Target, a DUF551 domain-containing protein: MQILINALDKIKKEISPASSLYDRGWNDALEKAKECFTSYNPVIEWIPTELMLPPEPDEDVDIEELPQYTVTIKGAEWPTSLRYIGNGEWADVGVGREIKYTVSAWMPMPEAYKEN

Starting antibody Fv, numbered sequentially along each chain: VH: EVQLEESGPELVKPGASVKISCKASGYIYPPSVANWLRQKPGQGLEWIGWVFNDQKGYNEKFKDKATLTADTSSSIVYMHLSSLTSDDNAVYFCTRNDRPVSLAYWGEGTLLTVSS VL: DILMTQTPLSLPVSLGDQASISCRSSQSLLARHKLNALEWYLQKPGQSPTLLIYKASNRFSGVPDRFSGSGSGTDFTLKISRVEAEDLGVYYCFQFLQSPYTFGAGTKLEVK

Computed backbone of the complex, before any changes:
Amino acid sequence: MQILINALDKIKKEISPASSLYDRGWNDALEKAKECFTSYNPVIEWIPTELMLPPEPDEDVDIEELPQYTVTIKGAEWPTSLRYIGNGEWADVGVGREIKYTVSAWMPMPEAYKEN
Amino acid sequence: EVQLEESGPELVKPGASVKISCKASGYIYPPSVANWLRQKPGQGLEWIGWVFNDQKGYNEKFKDKATLTADTSSSIVYMHLSSLTSDDNAVYFCTRNDRPVSLAYWGEGTLLTVSS
Amino acid sequence: DILMTQTPLSLPVSLGDQASISCRSSQSLLARHKLNALEWYLQKPGQSPTLLIYKASNRFSGVPDRFSGSGSGTDFTLKISRVEAEDLGVYYCFQFLQSPYTFGAGTKLEVK
């Protein structure tokens, strides 16, 4: 959801008192598109690592306390979970530090399903 | 109930080569790193190398002795040992990691005997 | 290479005794995010090694609570509060911080 909103903001036109009706209408259409996106239940989307990485973690946080993300490892058939340890690196416990996870895309872990 | 099945004992002549296999059955949560280790009679454990997808890492001591390969579609990893001498007499173990443990599952070992 | 030095190499005990095994690494095993890349394994005669302790101090599932691990950085200890016959064998510490991954020489726990 946020990626789509950010993309729409990138194409927004600057408005001044001299701006044309076309430019104002373009921005109005972008705002309507954002409203449509936000009125739907959000769809969880893959975020390419070349587009954006997760927040940089604090170096003082224990590795098992770092957030886990759903990731696609290049060449893997199925997604898995890994921790983002910063500087473009991904890890989990029990694997030597020289092993490189080539993560092509990631997404936040959803909250567990809650029953009524 | 992950089980690692290594190929059976090998008796070979000096100068020969051998290929040892290790097949995993049961579910290991991906990604999974395979390791090979050896134990000479009456001695401790030595790490030979690891394989993960198309990546490999070797102990420099074994770089010219061992070649590791994997068939991920069948969950089998292989170790090829070349130019065998009596110094290569040992039991050879395969392992798989399982988070958070690096050597969680162990094969029963493959006894290699190089007779001269 | 990271050298792992275990002491003692042989530890004779009476059943019911407390046992303590030391492992010292030539370099710190403390990685980013407080990870001690140190594990303890037991190899019983004629068997493959089995995991006891991971991350220096965490007991693996099914390991009796008489086993405890401690230490950080370069100095690590495995303790057995009351040795039982099933605890006999060779204990190894293992580092996977960096290649080549290395084991200690082993400590043989045996009956006096």

All structures and outcomes here are computed predictions, not measurements.

## Step 1

Heavy-chain p.Val33Gly with light-chain p.Ser99Arg leaves predicted affinity essentially unchanged. The arginine forms a salt bridge with target Glu98, while glycine gives up the valine's packing against target Val95 and Ile99. Gain and loss may cancel, and the starting design remains the baseline.

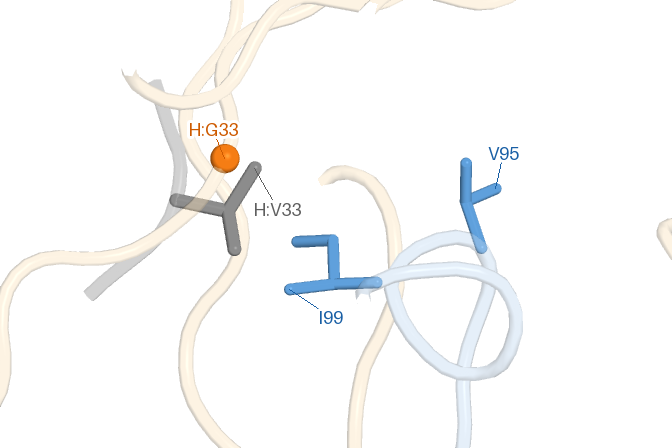
Heavy-chain p.Val33Gly near target Val95 and Ile99, with the old side chain in gray, the new residue in orange and target residues in blue. Only one of the repeated predictions is pictured each time, with dashes for its possible hydrogen bonds; some don't hold up in repeat predictions, and the text doesn't count them.

## Step 2

With heavy-chain p.Pro31Ile and p.Phe52Tyr plus light-chain p.Ala31Gln and p.Gln98Arg, the design is less likely to bind, by the model. In the baseline, the proline lies against target Ile73, Thr80 and Tyr101, and the phenylalanine against target Ile99 and Tyr101. The variant cannot be placed reliably, so contacts do not explain the decline. It is set aside.

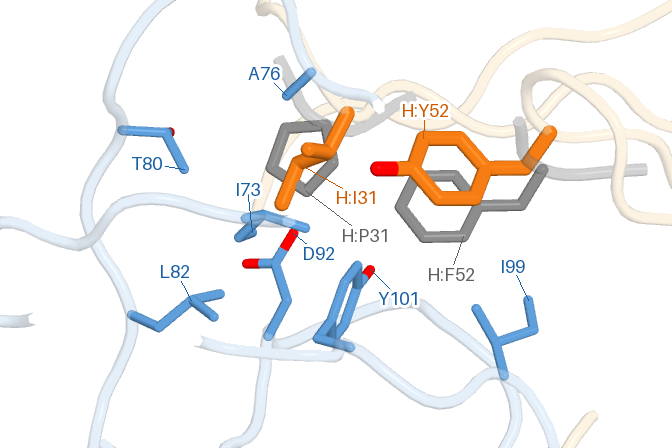
Heavy-chain p.Pro31Ile and p.Phe52Tyr near target Ile73, Thr80, Ile99 and Tyr101.

## Step 3

Heavy-chain p.Arg99Gln with light-chain p.Ala31Asp sharply decreases predicted affinity, and neither is kept. The arginine hydrogen-bonds to target Thr80 and Ser81 and forms a salt bridge with target Asp92, which neutral glutamine cannot reproduce. The variant's binding geometry is uncertain, however, and neither substitution can be blamed alone.

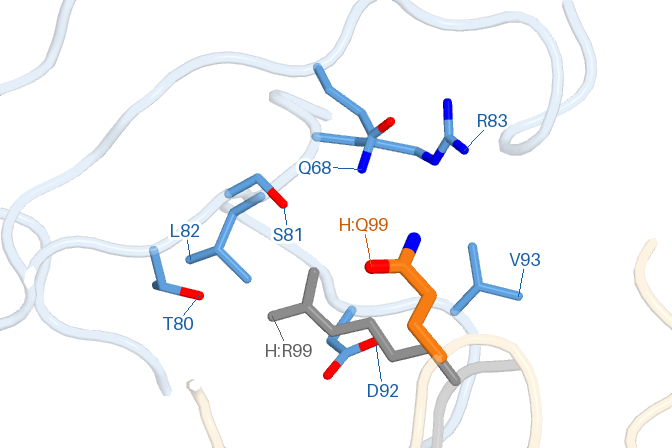
Heavy-chain p.Arg99Gln near target Thr80, Ser81 and Asp92.

## Step 4

Heavy-chain p.Pro31Leu, p.Asn53Arg and p.Ser102Asp with light-chain p.Phe96Ala have a neutral predicted effect. The leucine additionally reaches target Leu82, and the aspartate pairs with target Arg97. Possibly offsetting this, the alanine loses contact with target Gly94, and heavy-chain Tyr29 and Pro30 lose hydrogen bonds to target Ser81 and Thr80. The baseline stands.

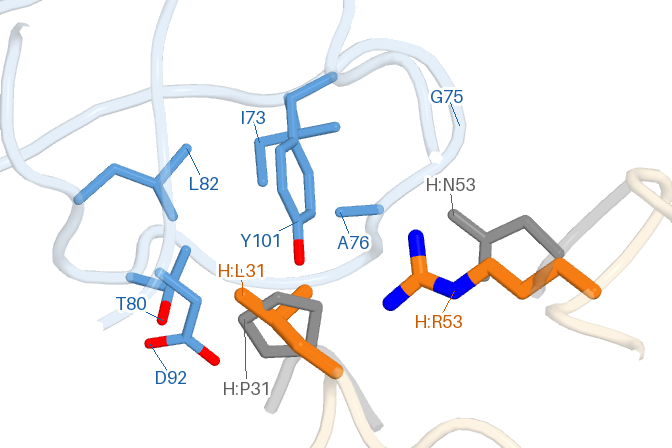
Heavy-chain p.Pro31Leu and p.Asn53Arg near target Ile73, Ala76, Thr80 and Leu82.

## Step 5

With heavy-chain p.Asn53Trp and light-chain p.Leu35Trp, predicted affinity increases greatly. In CDR-H2, an asparagine that only grazes target Ile73 becomes a tryptophan resting on target Ala76. In CDR-L1, tryptophan keeps the leucine's contact with target Ile63 and extends to Val93. The large rings plausibly bury more nonpolar surface, though their contributions are not separated. Both enter the baseline.

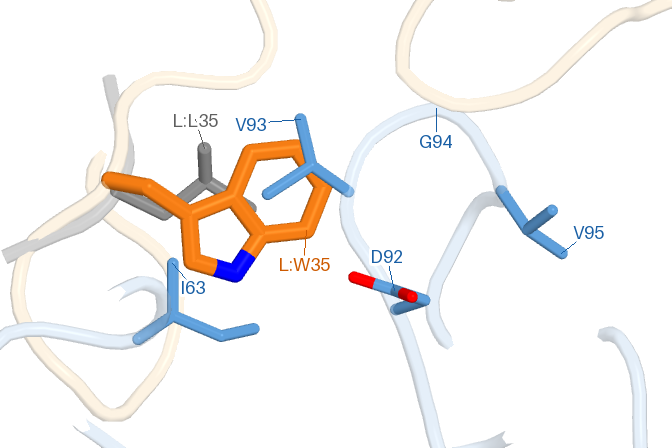
Light-chain p.Leu35Trp near target Ile63 and Val93.

## Step 6

The predicted effect of heavy-chain p.Phe52Leu, p.Arg99Gln and p.Val101Ser with light-chain p.Trp35Leu is strongly negative. The heavy-chain leucine loses target Ile99, and the light-chain leucine loses target Val93. Glutamine retains the hydrogen bond to the target Ser81 backbone, but not the Thr80 bond or Asp92 salt bridge. Several losses may contribute, and the variant is dropped.

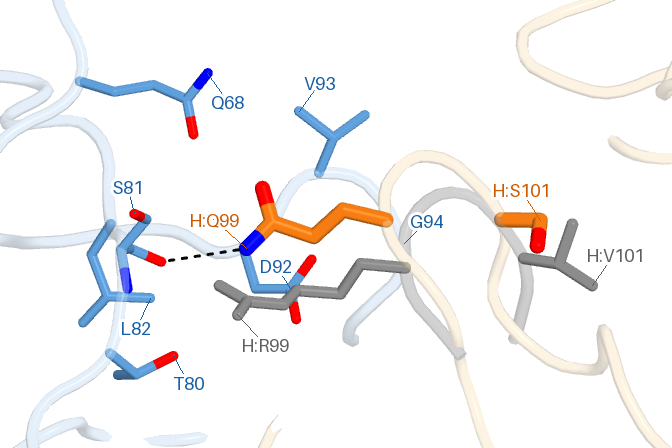
Heavy-chain p.Arg99Gln and p.Val101Ser near target Thr80, Ser81, Asp92 and Gly94.

## Step 7

Light-chain p.Ser99Gln leaves the design about as likely to bind, by the model. This CDR-L3 residue keeps its backbone hydrogen bond to target Glu98 and trades its side-chain bond for packing on the same glutamate. The serine's bond therefore seems replaceable, and the baseline is unchanged.

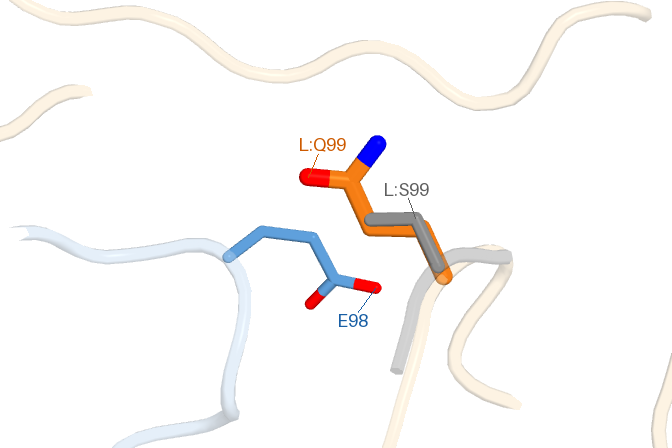
Light-chain p.Ser99Gln beside target Glu98.

## Step 8

Heavy-chain p.Trp53Ile has a positive predicted effect and is carried forward. Its contact shifts from target Ala76 to Gly75, and heavy-chain Pro31 regains packing against target Thr80. A compact, branched side chain may fit this target loop better than a bulky ring.

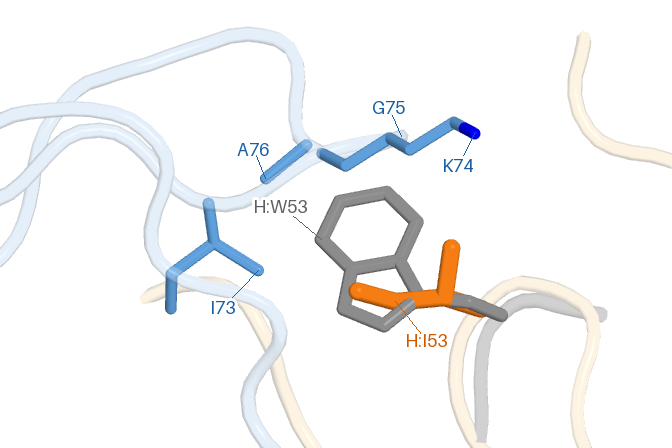
Heavy-chain p.Trp53Ile near target Gly75 and Ala76.

## Step 9

Heavy-chain p.Phe52Tyr with light-chain p.Trp35Leu makes binding much less likely, by the model. Tyrosine preserves the contacts with target Ile99 and Tyr101, whereas leucine again falls short of target Val93. This suggests that the tryptophan matters, although a cost from the added hydroxyl is not excluded. Neither substitution is retained.

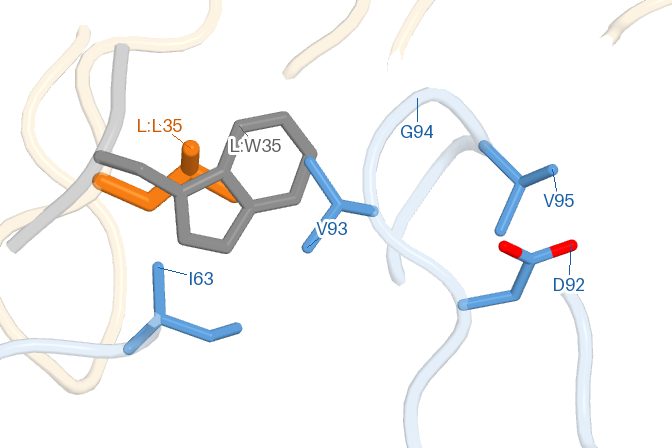
Light-chain p.Trp35Leu near target Ile63 and Val93.

## Step 10

After heavy-chain p.Arg99Tyr and light-chain p.Leu97Ile, predicted affinity decreases steeply. The isoleucine keeps the leucine's contacts with target Arg97. The tyrosine engages target Arg83 and Val93 in place of Thr80, Ser81, Asp92 and Val95. That rearrangement is the likelier cause, perhaps because a rigid ring suits the polar site poorly. The baseline holds.

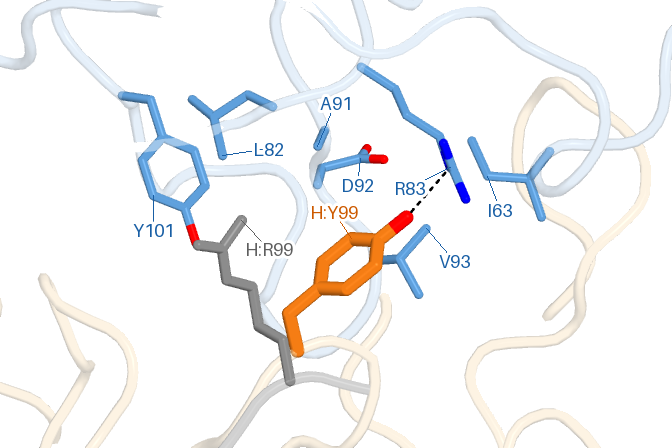
Heavy-chain p.Arg99Tyr near target Arg83, Asp92 and Val93.

## Step 11

Heavy-chain p.Asn97Ser makes no appreciable difference to predicted affinity and is not adopted. The asparagine only brushes target Gly94 and Val95, and serine makes no persistent contact, so there appears to be little to lose in this baseline.

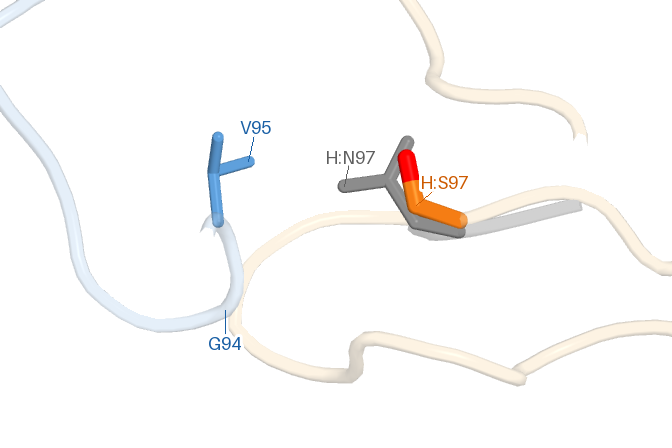
Heavy-chain p.Asn97Ser near target Gly94 and Val95.

## Step 12

Light-chain p.Phe96Met and p.Tyr101Ser together have a negative predicted effect and are discarded. The phenylalanine covers target Gly94 and Val95, while methionine lies against target Glu98 instead. Light-chain position 101 makes only marginal contact before and after. Removing both rings may leave this target loop less well supported.

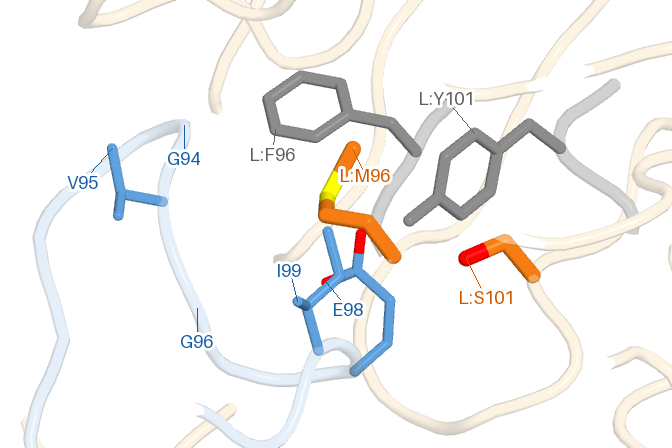
Light-chain p.Phe96Met and p.Tyr101Ser near target Gly94, Val95 and Glu98.

## Step 13

With heavy-chain p.Phe52Trp and p.Ser102His, the design is far less likely to bind, by the model. Tryptophan exchanges target Ile99 for Ile73, and heavy-chain Val33 loses target Val95. Histidine adds a hydrogen bond to the target Gly94 backbone, but the two larger side chains may disturb the surrounding fit. The baseline is retained.

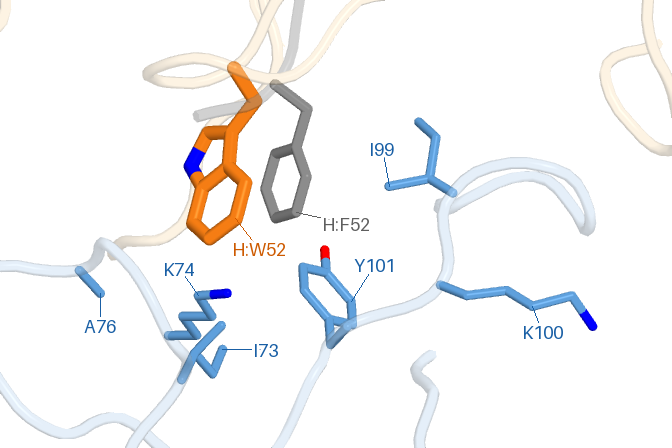
Heavy-chain p.Phe52Trp near target Ile73, Ile99 and Tyr101.

## Step 14

Heavy-chain p.Arg99Gln with light-chain p.Arg32Lys, p.Ala37Phe and p.Asn58Arg increases predicted affinity, and all four join the baseline. Two previously unengaged light-chain positions now make contact: Phe37 lies against target Arg97, and Arg58 forms salt bridges with target Asp62 and Glu64. The lysine loses the salt bridges to target Glu59 and Glu89.

The glutamine gives up the target Asp92 salt bridge and Thr80 bond but still holds the Ser81 backbone, while heavy-chain Asn97 gains a hydrogen bond to target Asp92. The new contacts plausibly outweigh the losses. Glutamine is thus tolerated here, without being shown to help.

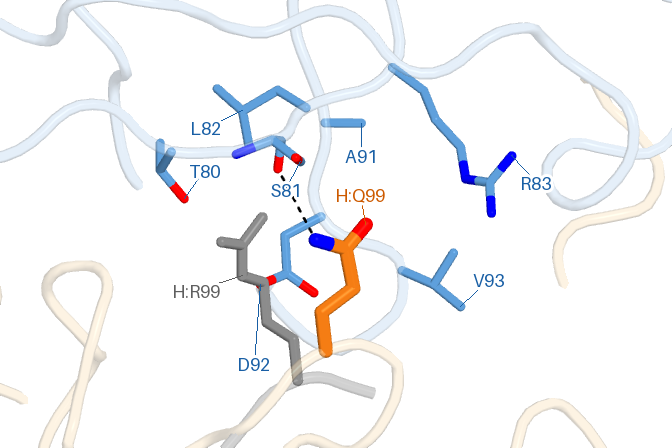
Heavy-chain p.Arg99Gln near target Thr80, Ser81 and Asp92.

## Resulting design

The overall best design comes from step 14: VH: EVQLEESGPELVKPGASVKISCKASGYIYPPSVANWLRQKPGQGLEWIGWVFIDQKGYNEKFKDKATLTADTSSSIVYMHLSSLTSDDNAVYFCTRNDQPVSLAYWGEGTLLTVSS VL: DILMTQTPLSLPVSLGDQASISCRSSQSLLAKHKWNFLEWYLQKPGQSPTLLIYKASRRFSGVPDRFSGSGSGTDFTLKISRVEAEDLGVYYCFQFLQSPYTFGAGTKLEVK

Relative to the start, it carries heavy-chain p.Asn53Ile and p.Arg99Gln and light-chain p.Arg32Lys, p.Leu35Trp, p.Ala37Phe and p.Asn58Arg. It is far more likely to bind, by the model, and its interface is predicted with confidence.

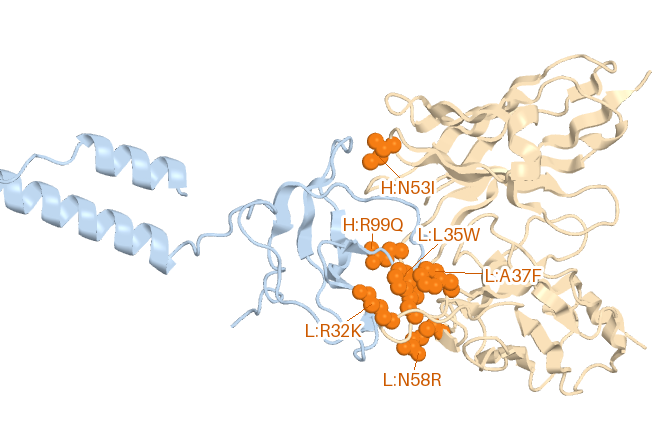
The whole final complex, with the target in pale blue, the binder in pale orange and side chains that differ from the start as orange spheres.

## What the predictions favor

The predictions favor nonpolar packing against the target's loops. This means tryptophan at light-chain 35, spanning target Ile63 and Val93, and phenylalanines at light-chain 96, over target Gly94 and Val95, and heavy-chain 52, against target Ile99 and Tyr101. Isoleucine over tryptophan at heavy-chain 53, beside target Gly75, is the only gain traced to a single substitution.

Polar contacts surround this packing. Light-chain Lys55 and Arg58 complement acidic target Asp62 and Glu64, with Arg58 favored jointly with light-chain Phe37 on target Arg97. Heavy-chain 99 appears to need a long hydrogen-bond donor reaching target Ser81 and Asp92: arginine, or glutamine in the final context. Light-chain His33, along the target stretch from Pro57 to Leu66, and heavy-chain Trp50, at target Glu98, also carry the interface, though neither is varied.

The changes to avoid are a return to leucine at light-chain 35, tyrosine at heavy-chain 99, replacement of heavy-chain Phe52, and joint removal of the rings at light-chain 96 and 101. Each of these cautions is inferred from combined substitutions.